An antibody Fv against a carrier domain-containing protein

Our target is a carrier domain-containing protein from Alphaproteobacteria, or possibly one domain of it: MKAELGSDKSSNVRKVVLEVLKDFNKKGIVISDSTSFVGDLEFDSLLVMEFISELEDQLDVSVPINILPDIETVGILIVNAKRIVREEHG

Our starting binder is an Fv with a heavy chain (HC) and a light chain (LC): VH: EVQLVQSGAEVKKPGESLKISCKASGYTEELDFDGWVRQMPGKGLEWMGIISPGDDGTRYSPSFQGQVTISADKSISTAYLQWSSLKASDTAMYYCARQDFSPRSLYYWGQGTLVTVSS VL: DIQMTQSPSSLSASVGDRVTITCQASQDVKRKLNWYQQKPGKAPKLLIYDTDNLQTGVPSRFSGSGSGTDFTLTISSLQPEDIATYYCQQYSRSLPWTFGQGTKVEIK

In silico complex, binder last:
């Protein structure tokens, strides 16, 4: 999703994360901030890589590799993605 | 420092099986991935596929899907490339490379394994 | 698949010359493009990642630019040790991640 917004790009991050995640939610589970990528969504490392790559494209950011082990849930991802968007596009 | 050491050159006949290896030494992270790249004689580089040693997730380039098997044994930090029945057209140099997650680049390369398949 | 086309296929230049190699993608790859150097008889070596980021240990005479479908590798002052084949590689979105066909650089 590359829709133009009249506000801070970081305020749109949740919407983008959830929209991208729909394509990767093979089990069709209900997504919440506590949903885990490995446990609930059953992502393997390559699916995480593919998901992050698509998210980077949609948000026009680069996600640092050193934070990925700490991003266990959708909620944690959204917090970190908002920070990264602010730092890169502010 | 990561070093990727590949198994030695192979001379095989068509129809034979082959498994070549790539052993990583030094520090490795679970988010790094082992990729394989083919270079046919006098030709360019072709990305073949990738494996995550941590969970054995594997992806292939469509040109190589069903043609080779990529596998790993994380207990010995080794990735493998395997053919069940070699063809003369499999003659090439084969590189393993450690593929970074972000940026997605091939920073660490093995020395290459020359595979020659001839009657 | 995204096709990557490099130009020229080969070139010959003198020590000190500015060398420019281009890479064109068949689809928008954003900035997800890397450059590799392969010297004769050696494995490839990463030079530049994500369009314009110089990898640690790579001489500053190498630089990259571009976005979308059109990318350039520049060697500002060619040196004898730069004899090699240079490859671009895209890694956008889905597999396969493809290489250009290569550009062979020689010294006159």
């Amino acid at each position: 999703m590359k829709a133009e917004l009249g506000s801070d790009k970081s305020s749109n991050v949740r919407k983008v994360v959830l929209e991208v995640l729909k394509d990767f939610n093979k089990k069709g589970i209900v997504i919440s901030d506590s949903t885990s990528f490995v446990g609930d969504l059953e992502f393997d490392s390559l699916l995480v890589m593919e998901f992050i790559s698509e998210l980077e494209d949609q948000l026009d950011v680069s996600v640092p590799i050193n934070i990925l082990p700490d991003i266990e849930t959708v909620g944690i991802l959204i917090v970190n993605a908002k920070r990264i968007v602010r730092e890169e596009h502010g | 420092e990561v070093q990727l050491v590949q198994s030695g050159a192979e001379v095989k006949k068509p129809g034979e099986s082959l498994k070549i290896s790539c052993k990583a030494s030094g520090y490795t992270e679970e988010l790094d991935f082992d990729g394989w790249v083919r270079q046919m004689p006098g030709k360019g580089l072709e990305w073949m596929g990738i494996i995550s040693p941590g969970d054995d997730g594997t992806r292939y380039s469509p040109s190589f899907q069903g043609q080779v098997t990529i596998s790993a044994d994380k207990s010995i930090s080794t990735a493998y490339l395997q053919w069940s029945s070699l063809k003369a057209s499999d003659t090439a140099m084969y590189y393993c490379a450690r593929q970074d997650f972000s940026p997605r680049s091939l920073y660490y390369w093995g020395q290459g394994t020359l595979v020659t398949v001839s009657s | 698949d995204i096709q990557m086309t490099q130009s020229p296929s080969s070139l010959s230049a003198s020590v000190g010359d500015r060398v420019t190699i281009t890479c064109q993608a068949s689809q928008d790859v954003k900035r997800k493009l890397n450059w590799y150097q392969q010297k004769p008889g050696k494995a490839p070596k990463l030079l530049i990642y994500d369009t314009d980021n110089l990898q640690t240990g790579v001489p500053s005479r190498f630089s990259g630019s571009g976005s979308g479908t059109d990318f350039t590798l520049t060697i500002s002052s060619l040196q004898p040790e730069d004899i090699a084949t240079y490859y671009c590689q895209q890694y956008s979105r889905s597999l396969p991640w493809t290489f250009g066909q290569g550009t062979k650089v020689e010294i006159k």

Let's begin with the site, which is mostly helical. Target residues L46, M49, I65 and L68 offer hydrophobic surface, while D44, E50, E54, E56 and D57 bring negative charge. The HC covers the hydrophobic part and reaches D44 and S45, and the LC meets the stretch around S53 and D57.

Binder residues always carry HC or LC, and the others belong to the target. Numbering runs sequentially along each chain rather than by an antibody scheme. All structures and outcomes here are computed, and none has been checked by experiment. Each trial mutates the best design so far, the incumbent.

Trial 1. With HC R59N, the binder is predicted to bind the target far less avidly. The arginine forms a salt bridge with D44 and rests against L46. Asparagine is shorter and uncharged, so it presumably cannot do both jobs, though the variant cannot be placed reliably enough to tell. We keep the arginine.

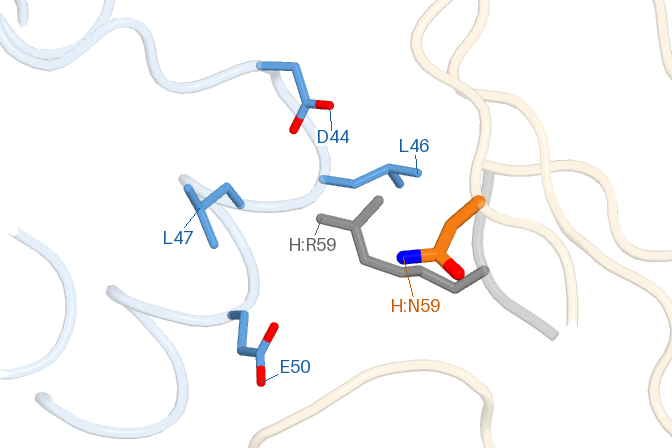
HC R59N is shown near D44, L46, L47 and E50, with the old side chain gray, the new one orange and target residues blue. The close-ups each come from a single predicted structure, whose polar contacts are dashed; the description keeps to bonds found in a majority of the models.

Trial 2. Given HC S52A, HC G54R and HC G57S, predicted binding rises. HC S57 settles against D44 and L46, which the glycine only grazes, while HC A52 and HC R54 make just glancing contact. Filling that space may help, but we cannot separate the three mutations. All three enter the incumbent.

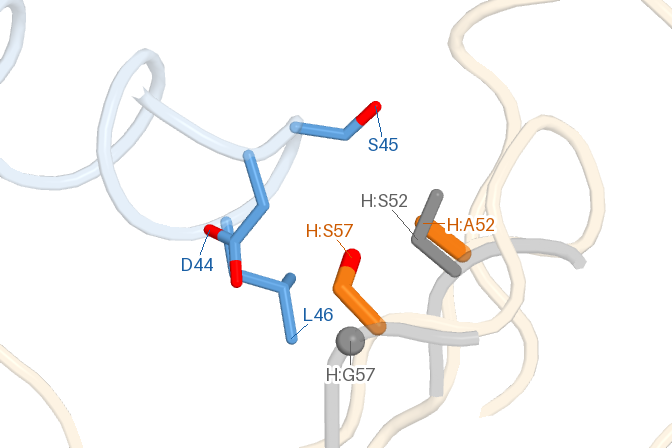
HC G57S and HC S52A are shown beside D44, S45 and L46.

Trial 3. For the variant with HC R54K, HC D55G and HC S57V, modelled affinity is far lower than the incumbent's. Valine still lies against D44 and L46, but lysine and glycine make no lasting contact, and the hydrogen bonds from HC D55 to S45 vanish. Elsewhere, HC F101 gains V48 and LC K30 loses D57. The missing hydrogen bonds are a likely cause, although this trial does not isolate them.

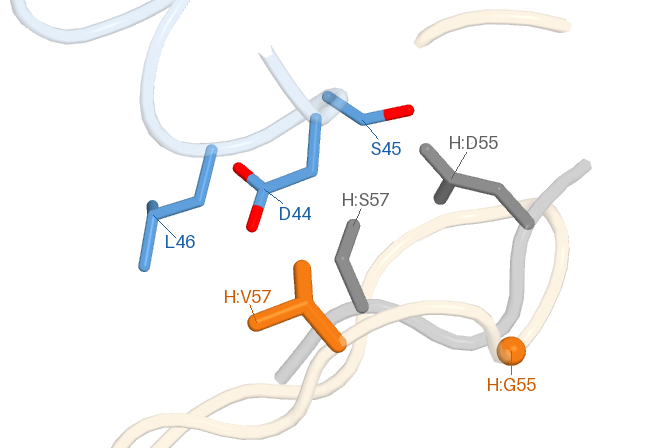
HC S57V and HC D55G appear with D44, S45 and L46.

Trial 4. With HC D55L alone, the binder is expected to hold the target far less tightly. Aspartate hydrogen-bonds to both the backbone and the side chain of S45, which a leucine side chain cannot do. No dependable arrangement emerges for this complex, so we can only infer that the polar anchor matters.

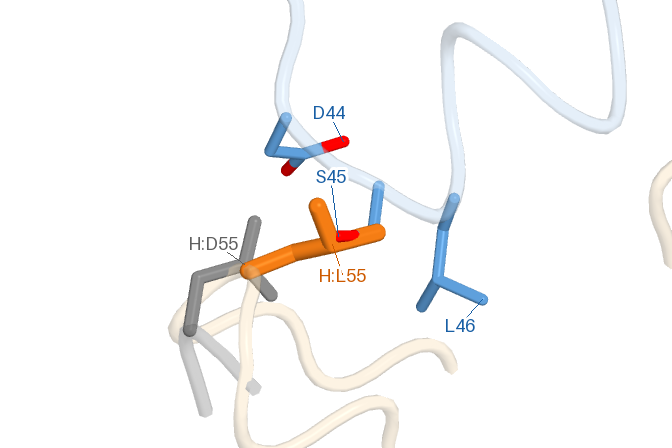
HC D55L is overlaid on the earlier design's pose, near D44, S45 and L46.

Trial 5. Given HC I50A, computed binding drops. Isoleucine sits against L46, whereas alanine scarcely reaches it, and LC W97 also loses its contact with M49. The smaller side chain probably leaves this hydrophobic patch underfilled.

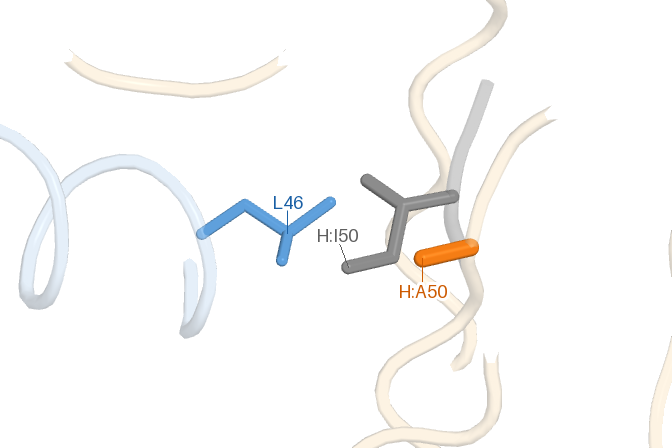
HC I50A is shown beside L46.

Trial 6. The HC P53F variant's predicted affinity is higher than the incumbent's. Neither residue touches the target consistently, and HC L31 even loses contact with I65, so the contacts do not explain the gain. Replacing proline may alter how the second HC binding loop sits. We carry this mutation forward.

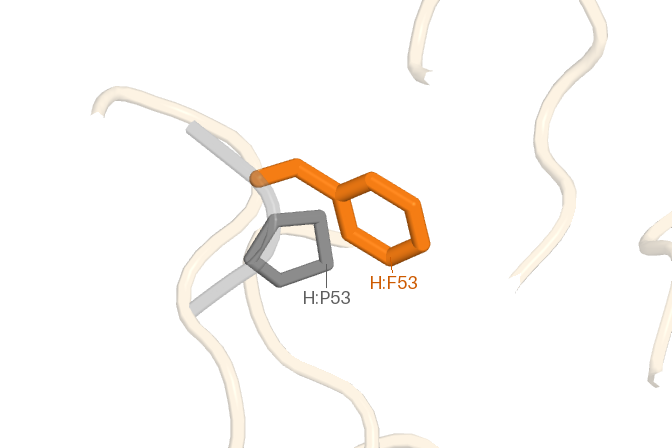
HC P53F is shown with no target residue close enough to draw.

Trial 7. With HC F101L, LC K32L and LC R93Y, the binder is predicted to bind far less avidly. The first mutation gives up packing against I65 and L68. The second removes hydrogen bonds to S53 and salt bridges to E56 and D57. The tyrosine touches F24, E50 and E54 but lacks arginine's salt bridge to E54, and HC R59 loses one to E50. Removing positive charge from opposite an acidic surface is plausibly costly, but we cannot blame any one mutation.

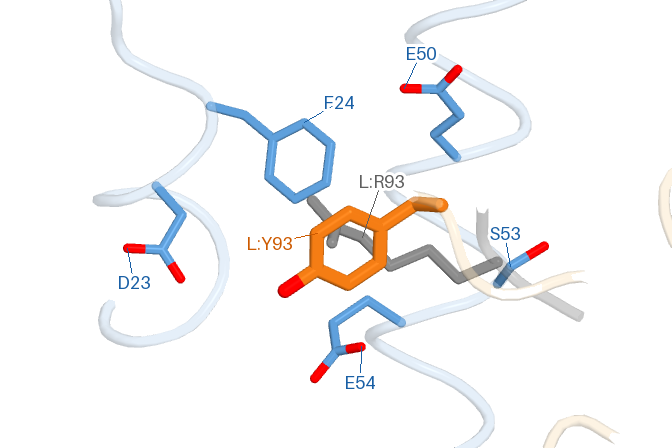
LC R93Y appears among D23, F24, E50, S53 and E54.

Trial 8. Given HC I50T, modelled binding falls. Threonine still contacts L46, yet LC W97 loses M49 and LC K32 loses its salt bridge to E56. Taken with the alanine result, this suggests that the position needs isoleucine's hydrophobic bulk, perhaps partly to support the LC.

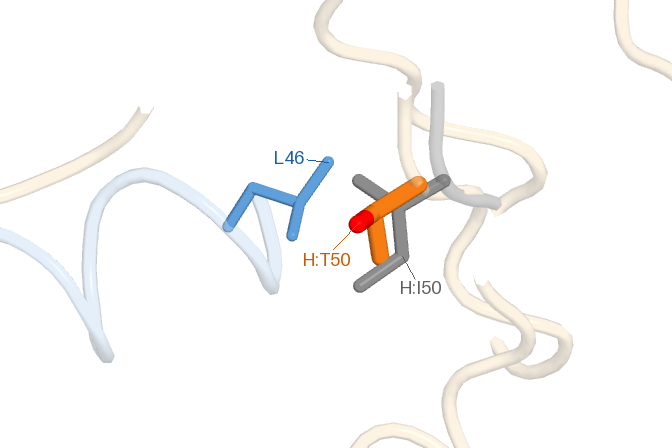
HC I50T is shown next to L46.

Trial 9. The LC K32Y variant's computed affinity is lower than the incumbent's. Lysine hydrogen-bonds to S53 and pairs with E56 and D57, while tyrosine offers only a hydrogen bond to D57. HC R104 also loses its salt bridge to E56. A neutral donor seems a poor substitute for positive charge here.

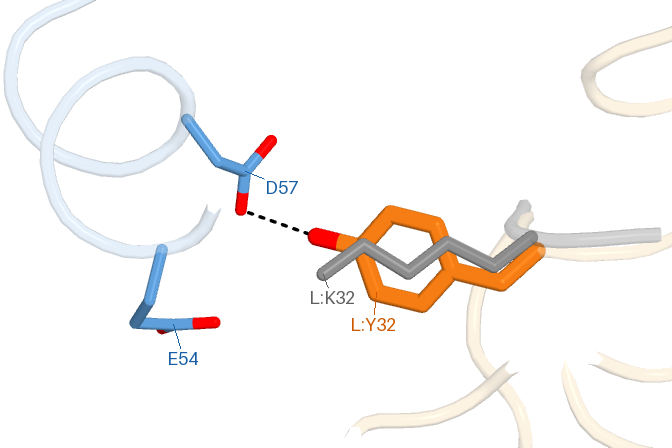
LC K32Y is shown near E54 and D57, with the old binder overlaid on the new pose.

Trial 10. With LC L95T, the binder is expected to bind more avidly. Leucine only brushes E50, and threonine makes no steady contact, but HC R104 now lies against M49. The benefit may therefore be indirect, or may come from having less hydrophobic surface near an acid. This variant becomes the incumbent.

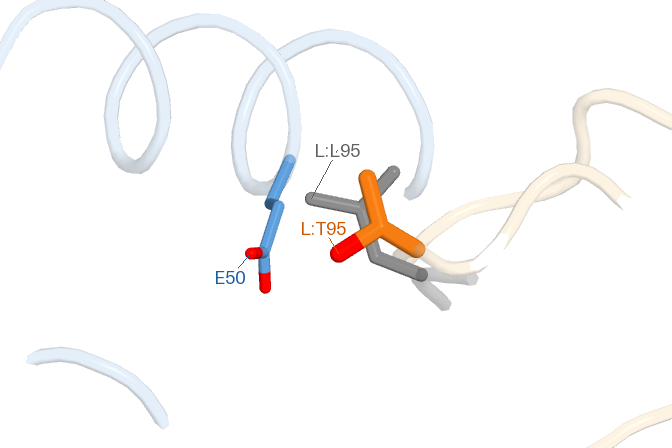
LC L95T appears beside E50.

Trial 11. Given HC E30A, predicted binding stays about level. Glutamate just grazes P69, and alanine has no lasting contact, so there is apparently little to lose at this edge of the site. The incumbent stands.

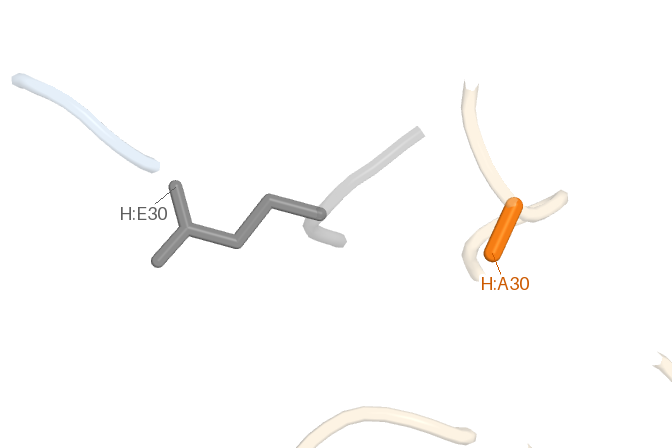
HC E30A is shown with the old binder overlaid on the new pose and no target residue near enough to draw.

Trial 12. The HC F33L variant's modelled affinity is lower than the incumbent's. The aromatic ring spans L46 and M49, whereas leucine holds only M49. HC A52 picks up L46, and LC R93 loses F24. Hydrophobicity alone seems insufficient, and the ring's breadth probably counts.

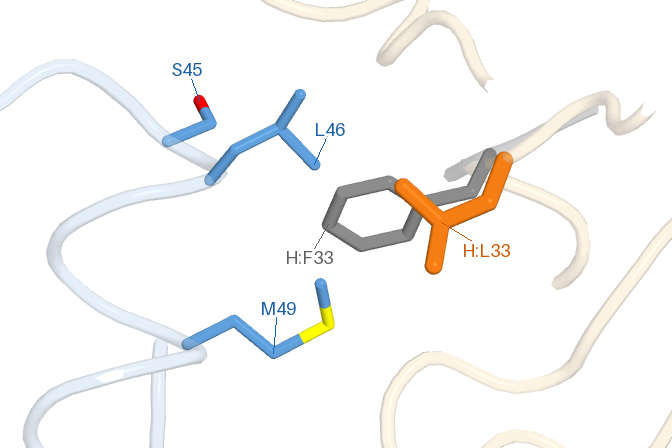
HC F33L is shown with S45, L46 and M49.

Trial 13. With LC K30R, the binder is predicted to bind less avidly. Arginine keeps lysine's contact with D57 and adds salt bridges to E54 and D57. But notice that LC R93 loses both its packing and its salt bridge with E54. The two arginines may be competing for one acid.

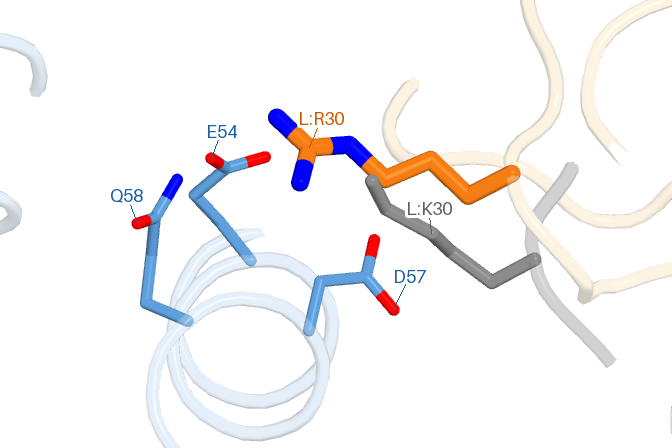
LC K30R appears near E54, D57 and Q58.

Trial 14. Given LC S94I, computed binding drops. Serine hardly reaches E50, while isoleucine presses against M49 and E50. Meanwhile, LC R93 stops packing against F24 and E54, so the added bulk may cost its neighbour more than it contributes.

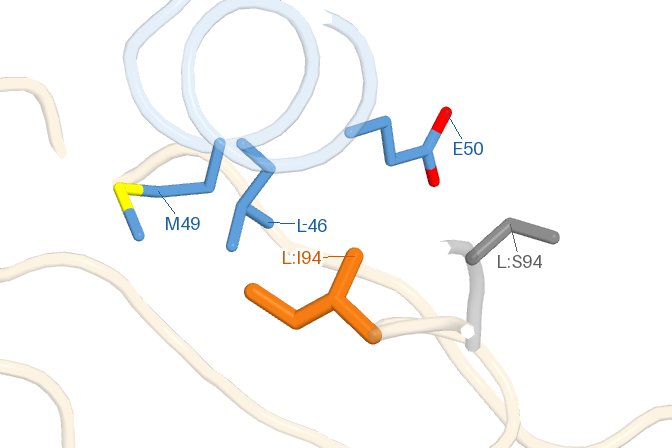
LC S94I is shown near L46, M49 and E50, with the old binder overlaid on the new pose.

Trial 15. The LC W97T variant's predicted affinity is lower than the incumbent's. At this stage the tryptophan has no steady target contact, and neither does its replacement. Yet HC R104 loses its packing against M49, as does LC R93 against E54. The large ring probably braces the loops that do the touching.

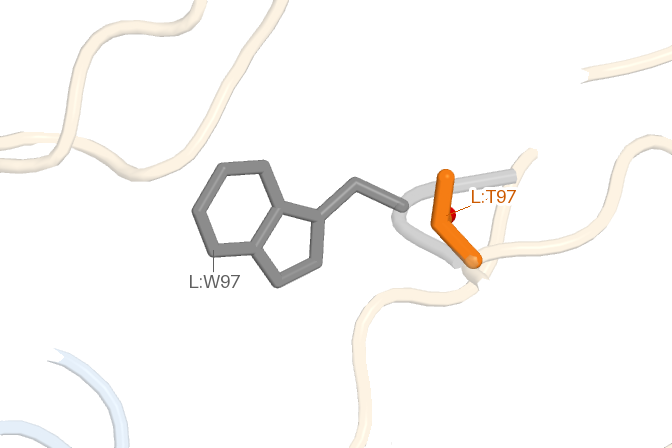
LC W97T is shown without target residues, as none is close enough.

Trial 16. With HC D55G, HC S102E and LC S92R, the binder is expected to bind far less avidly. The hydrogen bonds to S45 disappear, and HC E102, like the serine, only skims I65. LC R92 trades a faint touch on S53 for a salt bridge to D57. The binder shifts: HC A52 gains L46, but HC S57 and HC R59 lose their hold on D44, and LC K30 loses D57. Losing HC D55 again fits the outcome, though the other mutations may contribute.

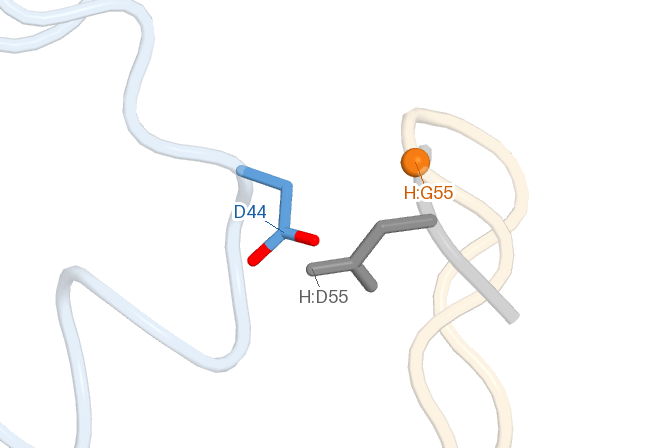
HC D55G is shown near D44, with the old binder overlaid on the new pose.

Our best design is therefore the incumbent from trial 10, predicted to bind far better than the start. It carries HC S52A, HC P53F, HC G54R, HC G57S and LC L95T: VH: EVQLVQSGAEVKKPGESLKISCKASGYTEELDFDGWVRQMPGKGLEWMGIIAFRDDSTRYSPSFQGQVTISADKSISTAYLQWSSLKASDTAMYYCARQDFSPRSLYYWGQGTLVTVSS VL: DIQMTQSPSSLSASVGDRVTITCQASQDVKRKLNWYQQKPGKAPKLLIYDTDNLQTGVPSRFSGSGSGTDFTLTISSLQPEDIATYYCQQYSRSTPWTFGQGTKVEIK

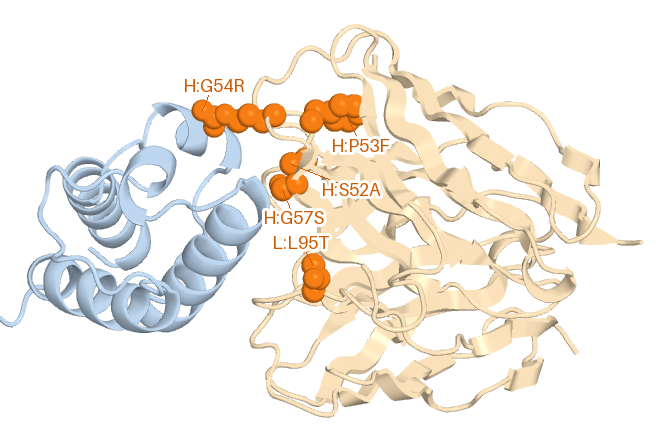
The whole final complex is shown with the target pale blue, the binder pale orange and the side chains that differ from the start as orange spheres.

So what does this target want? Around D44 and S45, the predictions favor a hydrogen-bond acceptor at HC D55 and a long, positive side chain at HC R59, with HC S57 packed alongside. Over L46 and M49, they favor the hydrophobic bulk of HC I50 and HC F33. HC F101 and HC L31 cover I65 and L68, though neither is tested alone. Facing E54, E56 and D57, the favored design places positive charge at LC K32, LC R93 and HC R104. Away from direct contact, the predictions prefer HC F53, LC T95 and the large ring of LC W97.

They argue against removing the S45 hydrogen bonds, shrinking the hydrophobic side chains over L46 and M49, or neutralizing the charges that pair with the target's acids. They also disfavor new contacts, as from LC K30R or LC S94I, that come at the expense of those LC R93 already makes.